# Mutations in a minibinder against a DUF3757 domain-containing protein

The target was a DUF3757 domain-containing protein from Pseudomonadota.

Target sequence: MYISKKLTVFFSVLSVINTVYAEDHFCPSADLVKKNEKNVQAWENNKLYWQIGYRGWPYAEQIGFDQAFFFPKTHKLDCRYKWINPQQPGTYLWTSVLLSPDANAIVEVSGTNWSKKEDFYNCTSGRPETCAFKIKLKKTP

Starting binder sequence: MKRYEIKKKFENSVHVFFARYAEGEDVSMAISKVPGNPDRVYVDVDFSKASEEFVEKVDKLIEKLRKQ

Modelled complex:
Amino acid sequence: MYISKKLTVFFSVLSVINTVYAEDHFCPSADLVKKNEKNVQAWENNKLYWQIGYRGWPYAEQIGFDQAFFFPKTHKLDCRYKWINPQQPGTYLWTSVLLSPDANAIVEVSGTNWSKKEDFYNCTSGRPETCAFKIKLKKTP
Amino acid sequence: MKRYEIKKKFENSVHVFFARYAEGEDVSMAISKVPGNPDRVYVDVDFSKASEEFVEKVDKLIEKLRKQ
Repeated sequence: MYISKKLTVFFSVLSVINTVYAEDHFCPSADLVKKNEKNVQAWENNKLYWQIGYRGWPYAEQIGFDQAFFFPKTHKLDCRYKWINPQQPGTYLWTSVLLSPDANAIVEVSGTNWSKKEDFYNCTSGRPETCAFKIKLKKTP
Repeated sequence: MKRYEIKKKFENSVHVFFARYAEGEDVSMAISKVPGNPDRVYVDVDFSKASEEFVEKVDKLIEKLRKQ
């Protein structure tokens, strides 16, 4: 009887300790990148902030998502987009869109579409929604 | 504008390099097919507003890729 009460309290405490899992996030859609192609400041998408990595971005009518990169050592997530150059058929122009850094957050790649290389990950599955990542807040001990 | 020519199999190495090192540089980069040679691509980079240090890094990358 006495031991039974202690075990009940122990199980209840363990249930409260369960961690909250972070939701999946994705690179911005190509349409959203197009709408922001001239924006020199960071812009919001789904509670995250994004910025164009290259200046002098070429103006083209069609843009497609290519792949995502994650660099664990620098904590950098880079989304890559390509444009068809209408003046030079067979040529693609490239744009980098970076997740704005957040000192209070950790980025982790998520799902089965990421390939681990020696010092980076890439996701070549072809659509932003297939290249998931999570944002986890750093805990102060 | 500077034009490099590499084996197509190294195209993604260029993408990795730019994703890693091009932040903060004012550059544009284009990739196109080499006419008559499906195993090679041109890489065109507009360095007109880029740092000399970044130009040197890209030159070194291309030289390394050509030797492989």

All structures and outcomes described here were predicted by computation, and none was measured experimentally.

## Asparagine 12 to glutamine

Mutating binder asparagine 12 to glutamine gave predicted binding about equivalent to that of the starting design, which remained the running best. Either amide, projecting from helix 1, hydrogen-bonded to target Gln67, so the extra methylene appeared to matter little.

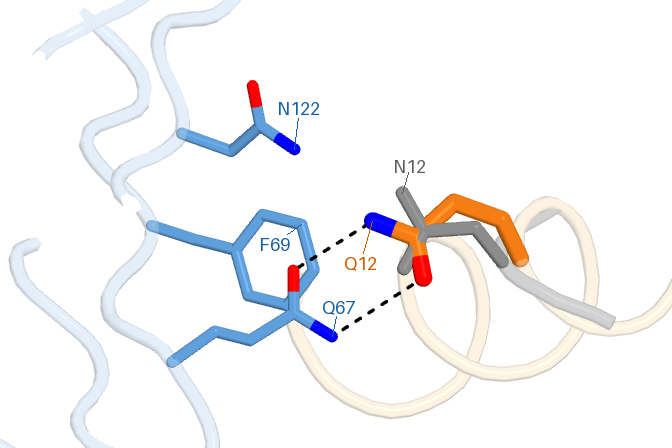
Asparagine 12 (old, gray) to glutamine (new, orange), with target Gln67, Phe69 and Asn122 (blue). In every panel, a dashed line is a polar contact in that particular model; the text follows the consensus of the predictions, so the two can differ.

## Phenylalanine 18 to tryptophan

Once phenylalanine 18 was changed to tryptophan, predicted affinity was lower. Both rings lay against target Tyr54 from helix 1, and the variant even added backbone hydrogen bonds to target Arg55 and Gly56. The contacts did not explain the decline.

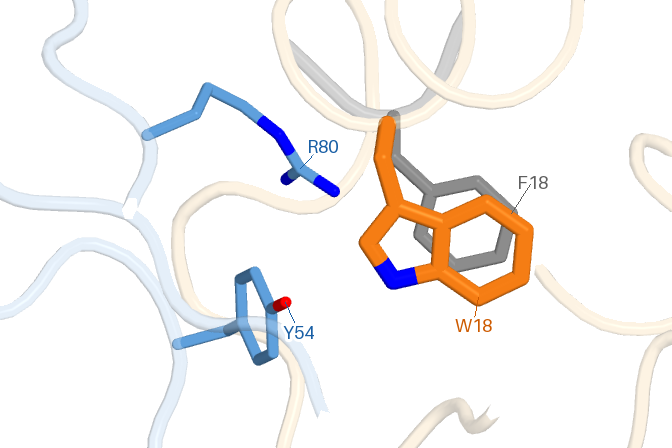
Phenylalanine 18 to tryptophan, with target Tyr54 and Arg80.

## Valine 16 to glutamate

Valine 16 to glutamate appeared favorable to predicted binding and was carried forward. In helix 1, valine had touched target Phe69, Phe71 and Phe120, whereas glutamate kept only Phe69 and Phe120. Its methylenes can rest against aromatic rings while the carboxylate reaches water, but no new contact accounted for the gain.

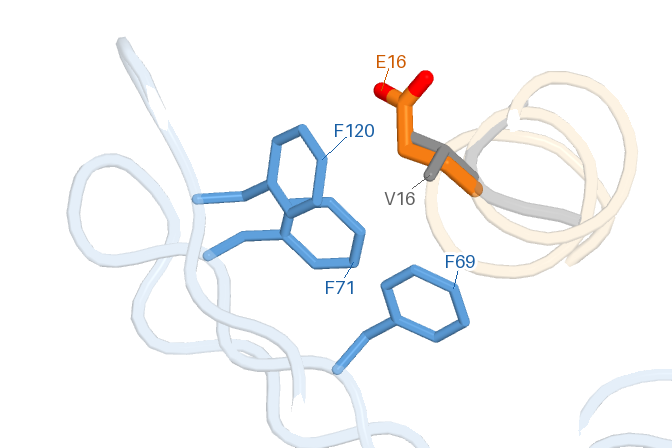
Valine 16 to glutamate, with target Phe69, Phe71 and Phe120.

## Histidine 15 to aspartate

With histidine 15 mutated to aspartate, predicted binding went down sharply, and no reliable binding mode was found. This helix 1 histidine had packed against target Phe69, Arg80 and Trp94 and hydrogen-bonded to Arg80. Although aspartate can pair with arginine, a short, charged side chain probably could not replace a ring on this largely aromatic surface.

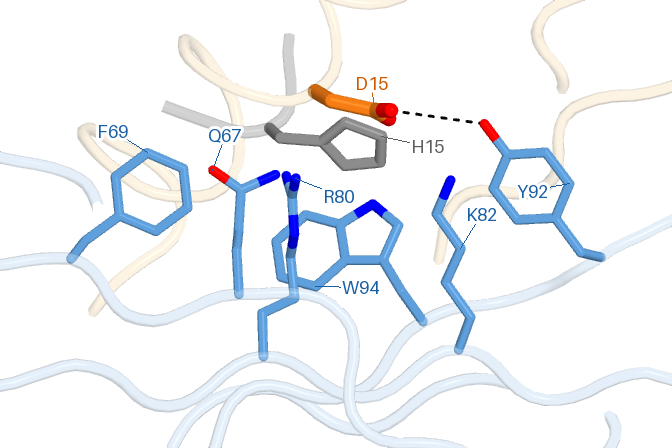
Histidine 15 to aspartate, with target residues including Phe69, Arg80 and Trp94.

## Alanine 30 to aspartate

On this prediction, alanine 30 to aspartate made binding weaker. Alanine, in strand 2, had only grazed target Thr91 through Trp94, while aspartate pressed against Leu93. Placing a carboxylate beside leucine may have cost hydration without supplying a polar partner.

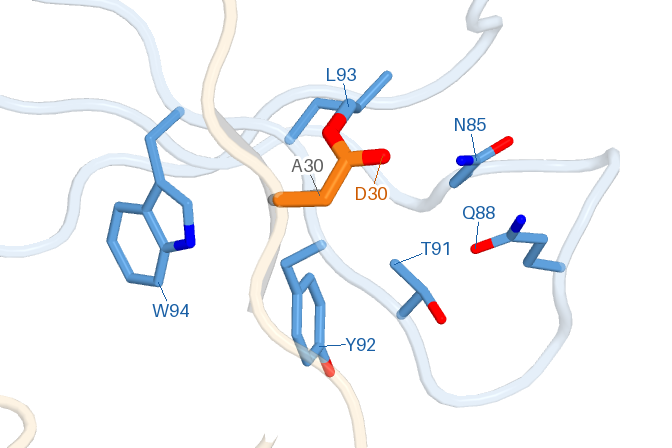
Alanine 30 to aspartate, with target residues including Thr91, Tyr92, Leu93 and Trp94.

## Mutations at positions 19, 22, 23 and 29

Against the running best, a variant combining alanine 19 to leucine, alanine 22 to arginine, glutamate 23 to serine and methionine 29 to valine was predicted to bind far more weakly.

The binder shifted on the target. In helix 1, Leu19 kept target Phe71 and Asp78 but lost Phe69. In the following loop, Arg22 met target Gly53 instead of Tyr54, and Ser23 gave up the salt bridge to target Lys76. In strand 2, Val29 lost the backbone hydrogen bond and packing with target Trp94. Any of these changes could have contributed.

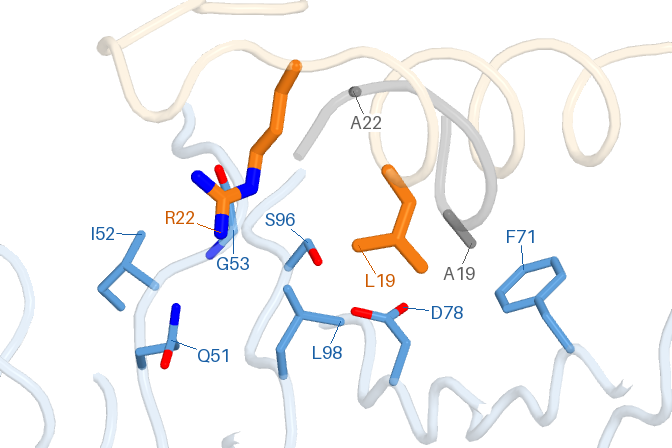
Alanine 19 to leucine and alanine 22 to arginine, with target residues including Gly53, Phe71 and Asp78.

## Mutations at positions 18 and 21

With phenylalanine 18 to tryptophan and tyrosine 21 to histidine in the sequence, predicted affinity was lower. Trp18 only brushed target Tyr54 and Arg80, and neither residue at helix position 21 made a lasting contact. Looser packing on Tyr54 was a possible cause, although the mutations were not separated in this background.

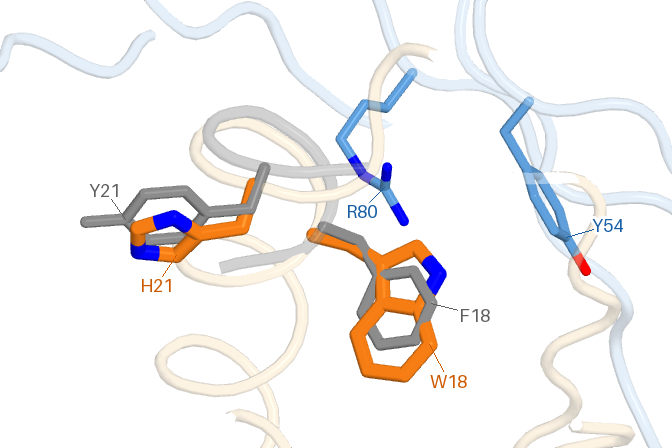
Phenylalanine 18 to tryptophan and tyrosine 21 to histidine, with target Tyr54 and Arg80.

## Mutations at positions 12 and 28

Asparagine 12 to glutamine together with serine 28 to glutamine seemed unfavorable to predicted binding. Gln12 retained the hydrogen bond to target Gln67. In strand 2, where serine had scarcely reached target Arg55, Gln28 hydrogen-bonded to the Gly56 backbone and touched Trp57. However, binder His15 lost packing on target Phe69 and Arg80, and binder Ala19 on target Asp78. The mixed changes gave no clear explanation.

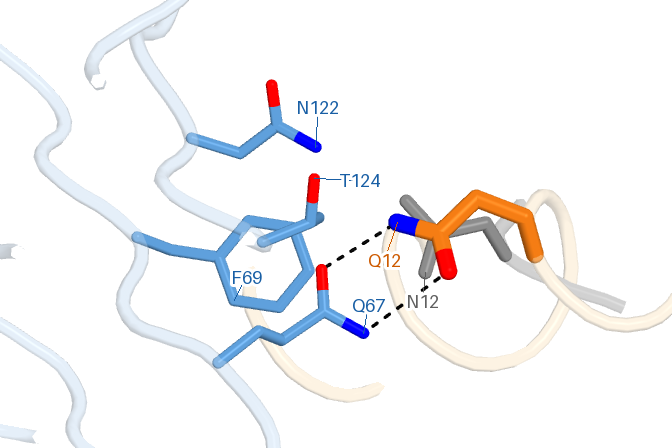
Asparagine 12 to glutamine, with target Gln67, Phe69, Asn122 and Thr124.

## Mutations at positions 19, 23, 24 and 27

When alanine 19 to leucine, glutamate 23 to tyrosine, glycine 24 to histidine and valine 27 to aspartate were made together, predicted binding fell steeply.

Leu19 reached target Tyr54 and Leu98 but left Phe69, and the binder again shifted. Its loop largely disengaged: Tyr23 lost the salt bridge to target Lys76, His24 the backbone hydrogen bond to Gly53, and Asp27 the firm packing on Tyr54. Both Leu19 variants had moved, suggesting limited room there, but both also lacked Glu23.

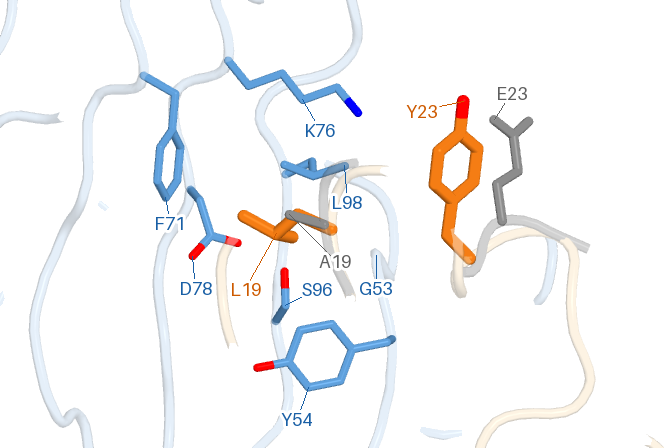
Alanine 19 to leucine and glutamate 23 to tyrosine, with the old binder laid onto the new pose and target residues including Tyr54, Phe71 and Lys76.

## Mutations at positions 18, 26, 28 and 29

The prediction for phenylalanine 18 to tryptophan, aspartate 26 to tyrosine, serine 28 to glutamine and methionine 29 to alanine was stronger binding, and all four were carried forward.

Trp18 now spanned target Tyr54 and Trp94. In the loop, Tyr26 lay against target Arg55 and Gly56, where aspartate had made no stable contact. Gln28 hydrogen-bonded to the backbone of target Gly56 and Trp57 and packed against Pro58 and Leu93. Ala29 still touched target Trp94, though without the backbone hydrogen bond. In helix 1, Glu11 and Val14 gained target Tyr92 and Trp94, respectively, while His15 lost Arg80.

Trp18 and Gln28 had each appeared in poorer variants, so context evidently mattered. Shrinking residue 29 may have let the helix settle around target Trp94, but no variant isolated this effect.

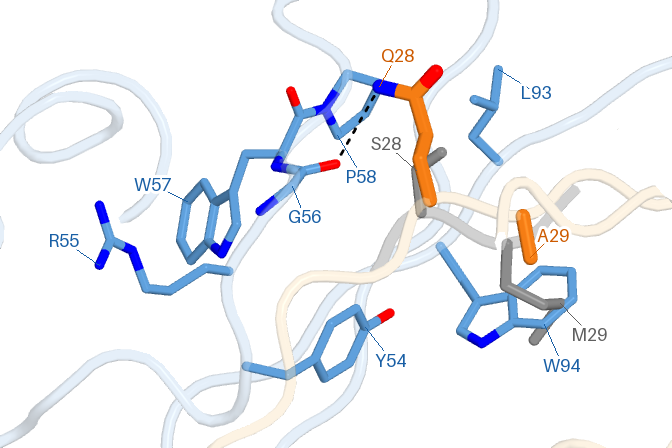
Methionine 29 to alanine and serine 28 to glutamine, with target residues including Gly56, Trp57, Leu93 and Trp94.

## Mutations at positions 12, 26, 29 and 63

Relative to the running best, asparagine 12 to glutamine, tyrosine 26 to glutamine, alanine 29 to isoleucine and glutamate 63 to alanine gave far weaker predicted binding.

Gln12 kept its bond to target Gln67, and position 63, in helix 2, stayed off the interface. Gln26 lost the tyrosine's packing, Ile29 only skimmed target Trp94 and its surroundings, and the contacts recently gained by binder Glu11 and Val14 disappeared. Branched bulk at position 29 may have held the helix away, although removal of the Tyr26 ring could also have contributed.

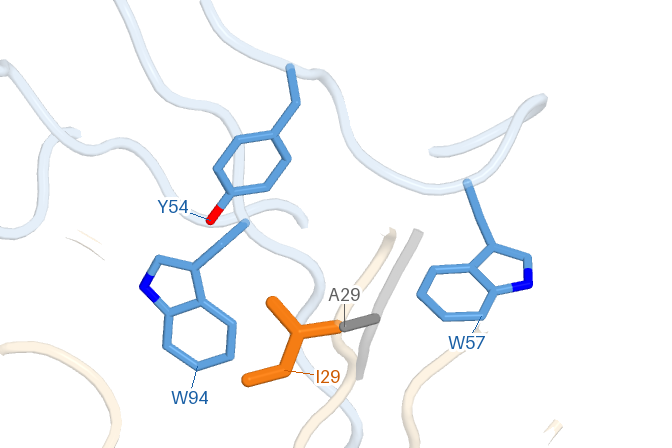
Alanine 29 to isoleucine, with target Tyr54, Trp57 and Trp94.

## Mutations at positions 16, 22, 27 and 31

Once glutamate 16 to aspartate, alanine 22 to isoleucine, valine 27 to leucine and isoleucine 31 to asparagine were introduced, predicted affinity was far lower, with no dependable pose.

Glu16 had rested on target Phe69 and Phe120, near the like-charged Asp119. Ala22 and Val27 had both contacted target Tyr54, and Ile31, in strand 2, had covered target Tyr92 and Trp94. Crowding at Tyr54 and reduced nonpolar contact at positions 16 and 31 were plausible but inseparable causes.

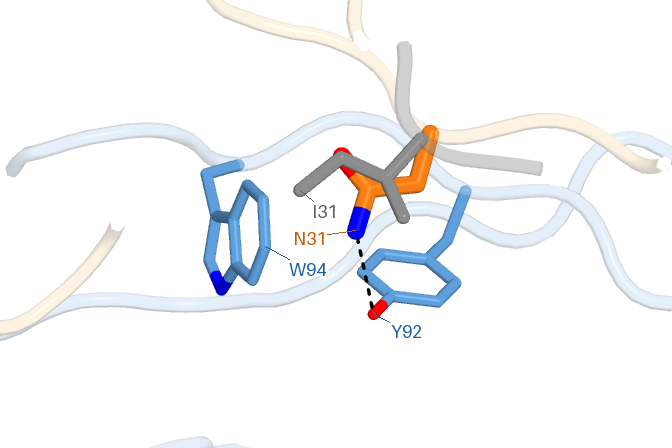
Isoleucine 31 to asparagine, with target Tyr92 and Trp94.

## Mutations at positions 25, 26, 32 and 43

The combination of glutamate 25 to arginine, tyrosine 26 to tryptophan, serine 32 to lysine and valine 43 to alanine appeared highly unfavorable to predicted binding, leaving the binder's placement uncertain.

Loop residue Glu25 had formed a backbone hydrogen bond with target Arg55, against which Tyr26 packed. Ser32, in strand 2, had contacted target Thr91, and Val43, in strand 3, had lightly touched Trp94. Arg25 may have repelled target Arg55, or Ala43 may have loosened the binder's core, but neither was tested alone.

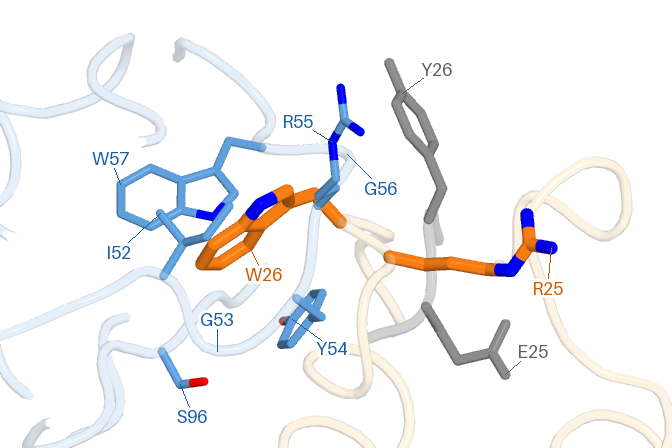
Tyrosine 26 to tryptophan and glutamate 25 to arginine, laid onto the earlier design's pose, with target residues including Tyr54, Arg55 and Gly56.

## Isoleucine 31 to lysine

When isoleucine 31 alone was changed to lysine, predicted binding went down greatly, and no credible complex emerged. Isoleucine had hydrogen-bonded through its backbone to target Tyr92 while its side chain covered Tyr92 and Trp94. A branched, hydrophobic residue favors a strand and suits these rings, which a flexible, charged lysine presumably did not. The earlier Asn31 variant was consistent with this reading.

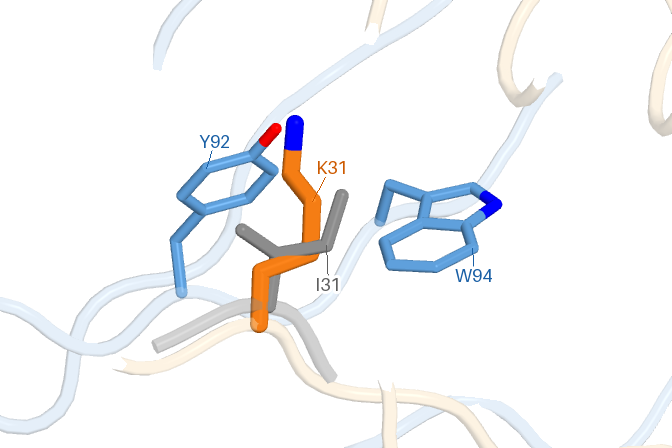
Isoleucine 31 to lysine, laid onto the earlier design's pose, with target Tyr92 and Trp94.

## Mutations at positions 12 and 59

On this prediction, asparagine 12 to glutamine with aspartate 59 to glutamate made binding stronger, and both were carried forward.

Gln12 preserved the bond to target Gln67, and binder position 59, in helix 2, made no persistent contact. Binder Arg20 gained packing on target Phe120 and binder Glu16 was no longer close to target Asp119, while binder His15 and Ala19 lost Phe69 and Asp78, respectively. Reduced repulsion or glutamate's greater helix propensity might have helped. Gln12 alone had been neutral in the starting design, and the source of the gain remained unclear.

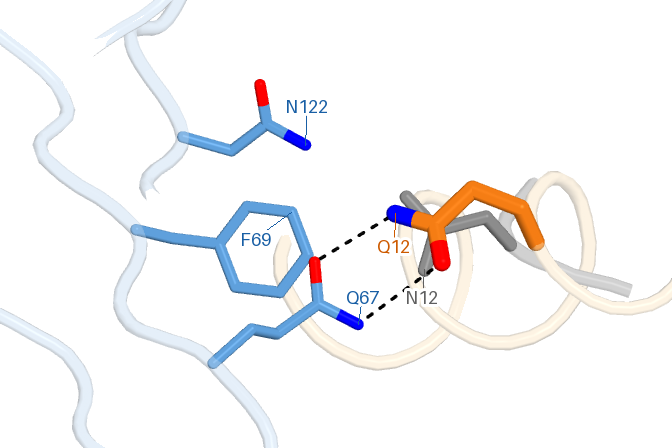
Asparagine 12 to glutamine, with target Gln67, Phe69 and Asn122.

## Mutations at positions 23 and 30

Compared with the running best, glutamate 23 to valine plus alanine 30 to leucine was predicted to bind far more weakly.

Val23 still touched target Lys76 but could not form the salt bridge. Leu30 added target Thr91 to its contact with Leu93, yet binder Trp18 and Ala22 lost target Tyr54, and binder Gly24 lost its backbone bond to Gly53. The missing charge may have released the loop. Alternatively, since aspartate had also fared poorly, position 30 may have had little room beyond alanine.

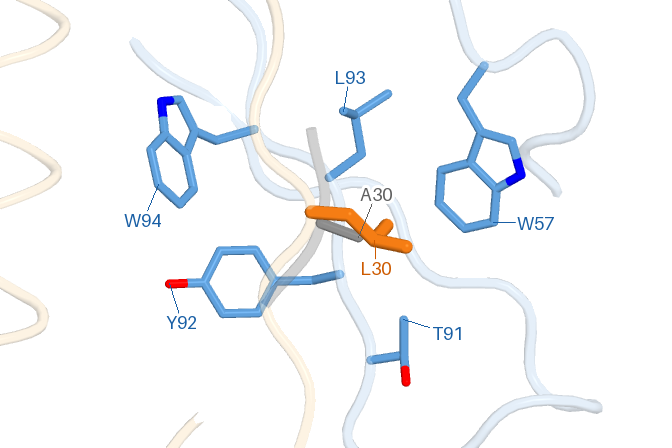
Alanine 30 to leucine, with target residues including Thr91, Leu93 and Trp94.

## Final design and the target's preferences

The best design overall carried Gln12, Glu16, Trp18, Tyr26, Gln28, Ala29 and Glu59. Its interface was modelled with confidence, and its predicted binding was far stronger than that of the starting design.

Final binder sequence: MKRYEIKKKFEQSVHEFWARYAEGEYVQAAISKVPGNPDRVYVDVDFSKASEEFVEKVEKLIEKLRKQ

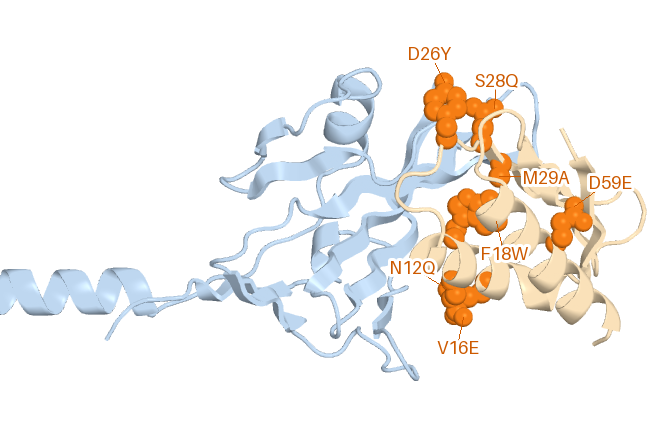
The final complex, with the target pale blue, the binder pale orange and side chains that differ from the start as orange spheres.

The predictions favored a binder that covered the target's aromatic rings and paired with its exposed backbone. Single mutations gave the clearest evidence, supporting hydrophobic Ile31 and the His15 ring against target Tyr92 and Trp94, small Ala30 beside Leu93, and glutamate over valine at position 16, beside Phe69 and Phe120. Either asparagine or glutamine at position 12 served target Gln67.

Combined variants gave less certain support for Trp18 between target Tyr54 and Trp94 when accompanied by small Ala29, aromatic Tyr26 against target Arg55, and the Gln28 amide at the backbone of target Gly56 and Trp57. They also favored keeping Ala19, Ala22, Gly24 and Val27 compact. Binder Arg20 and Glu23 formed salt bridges with target Asp119 and Lys76, respectively, and every variant lacking Glu23 fared far worse, though each carried other mutations.

The predictions disfavored aspartate at binder positions 15 and 30 and lysine at 31, and more tentatively, added bulk at 19, 22 and 30 or branched side chains at 29.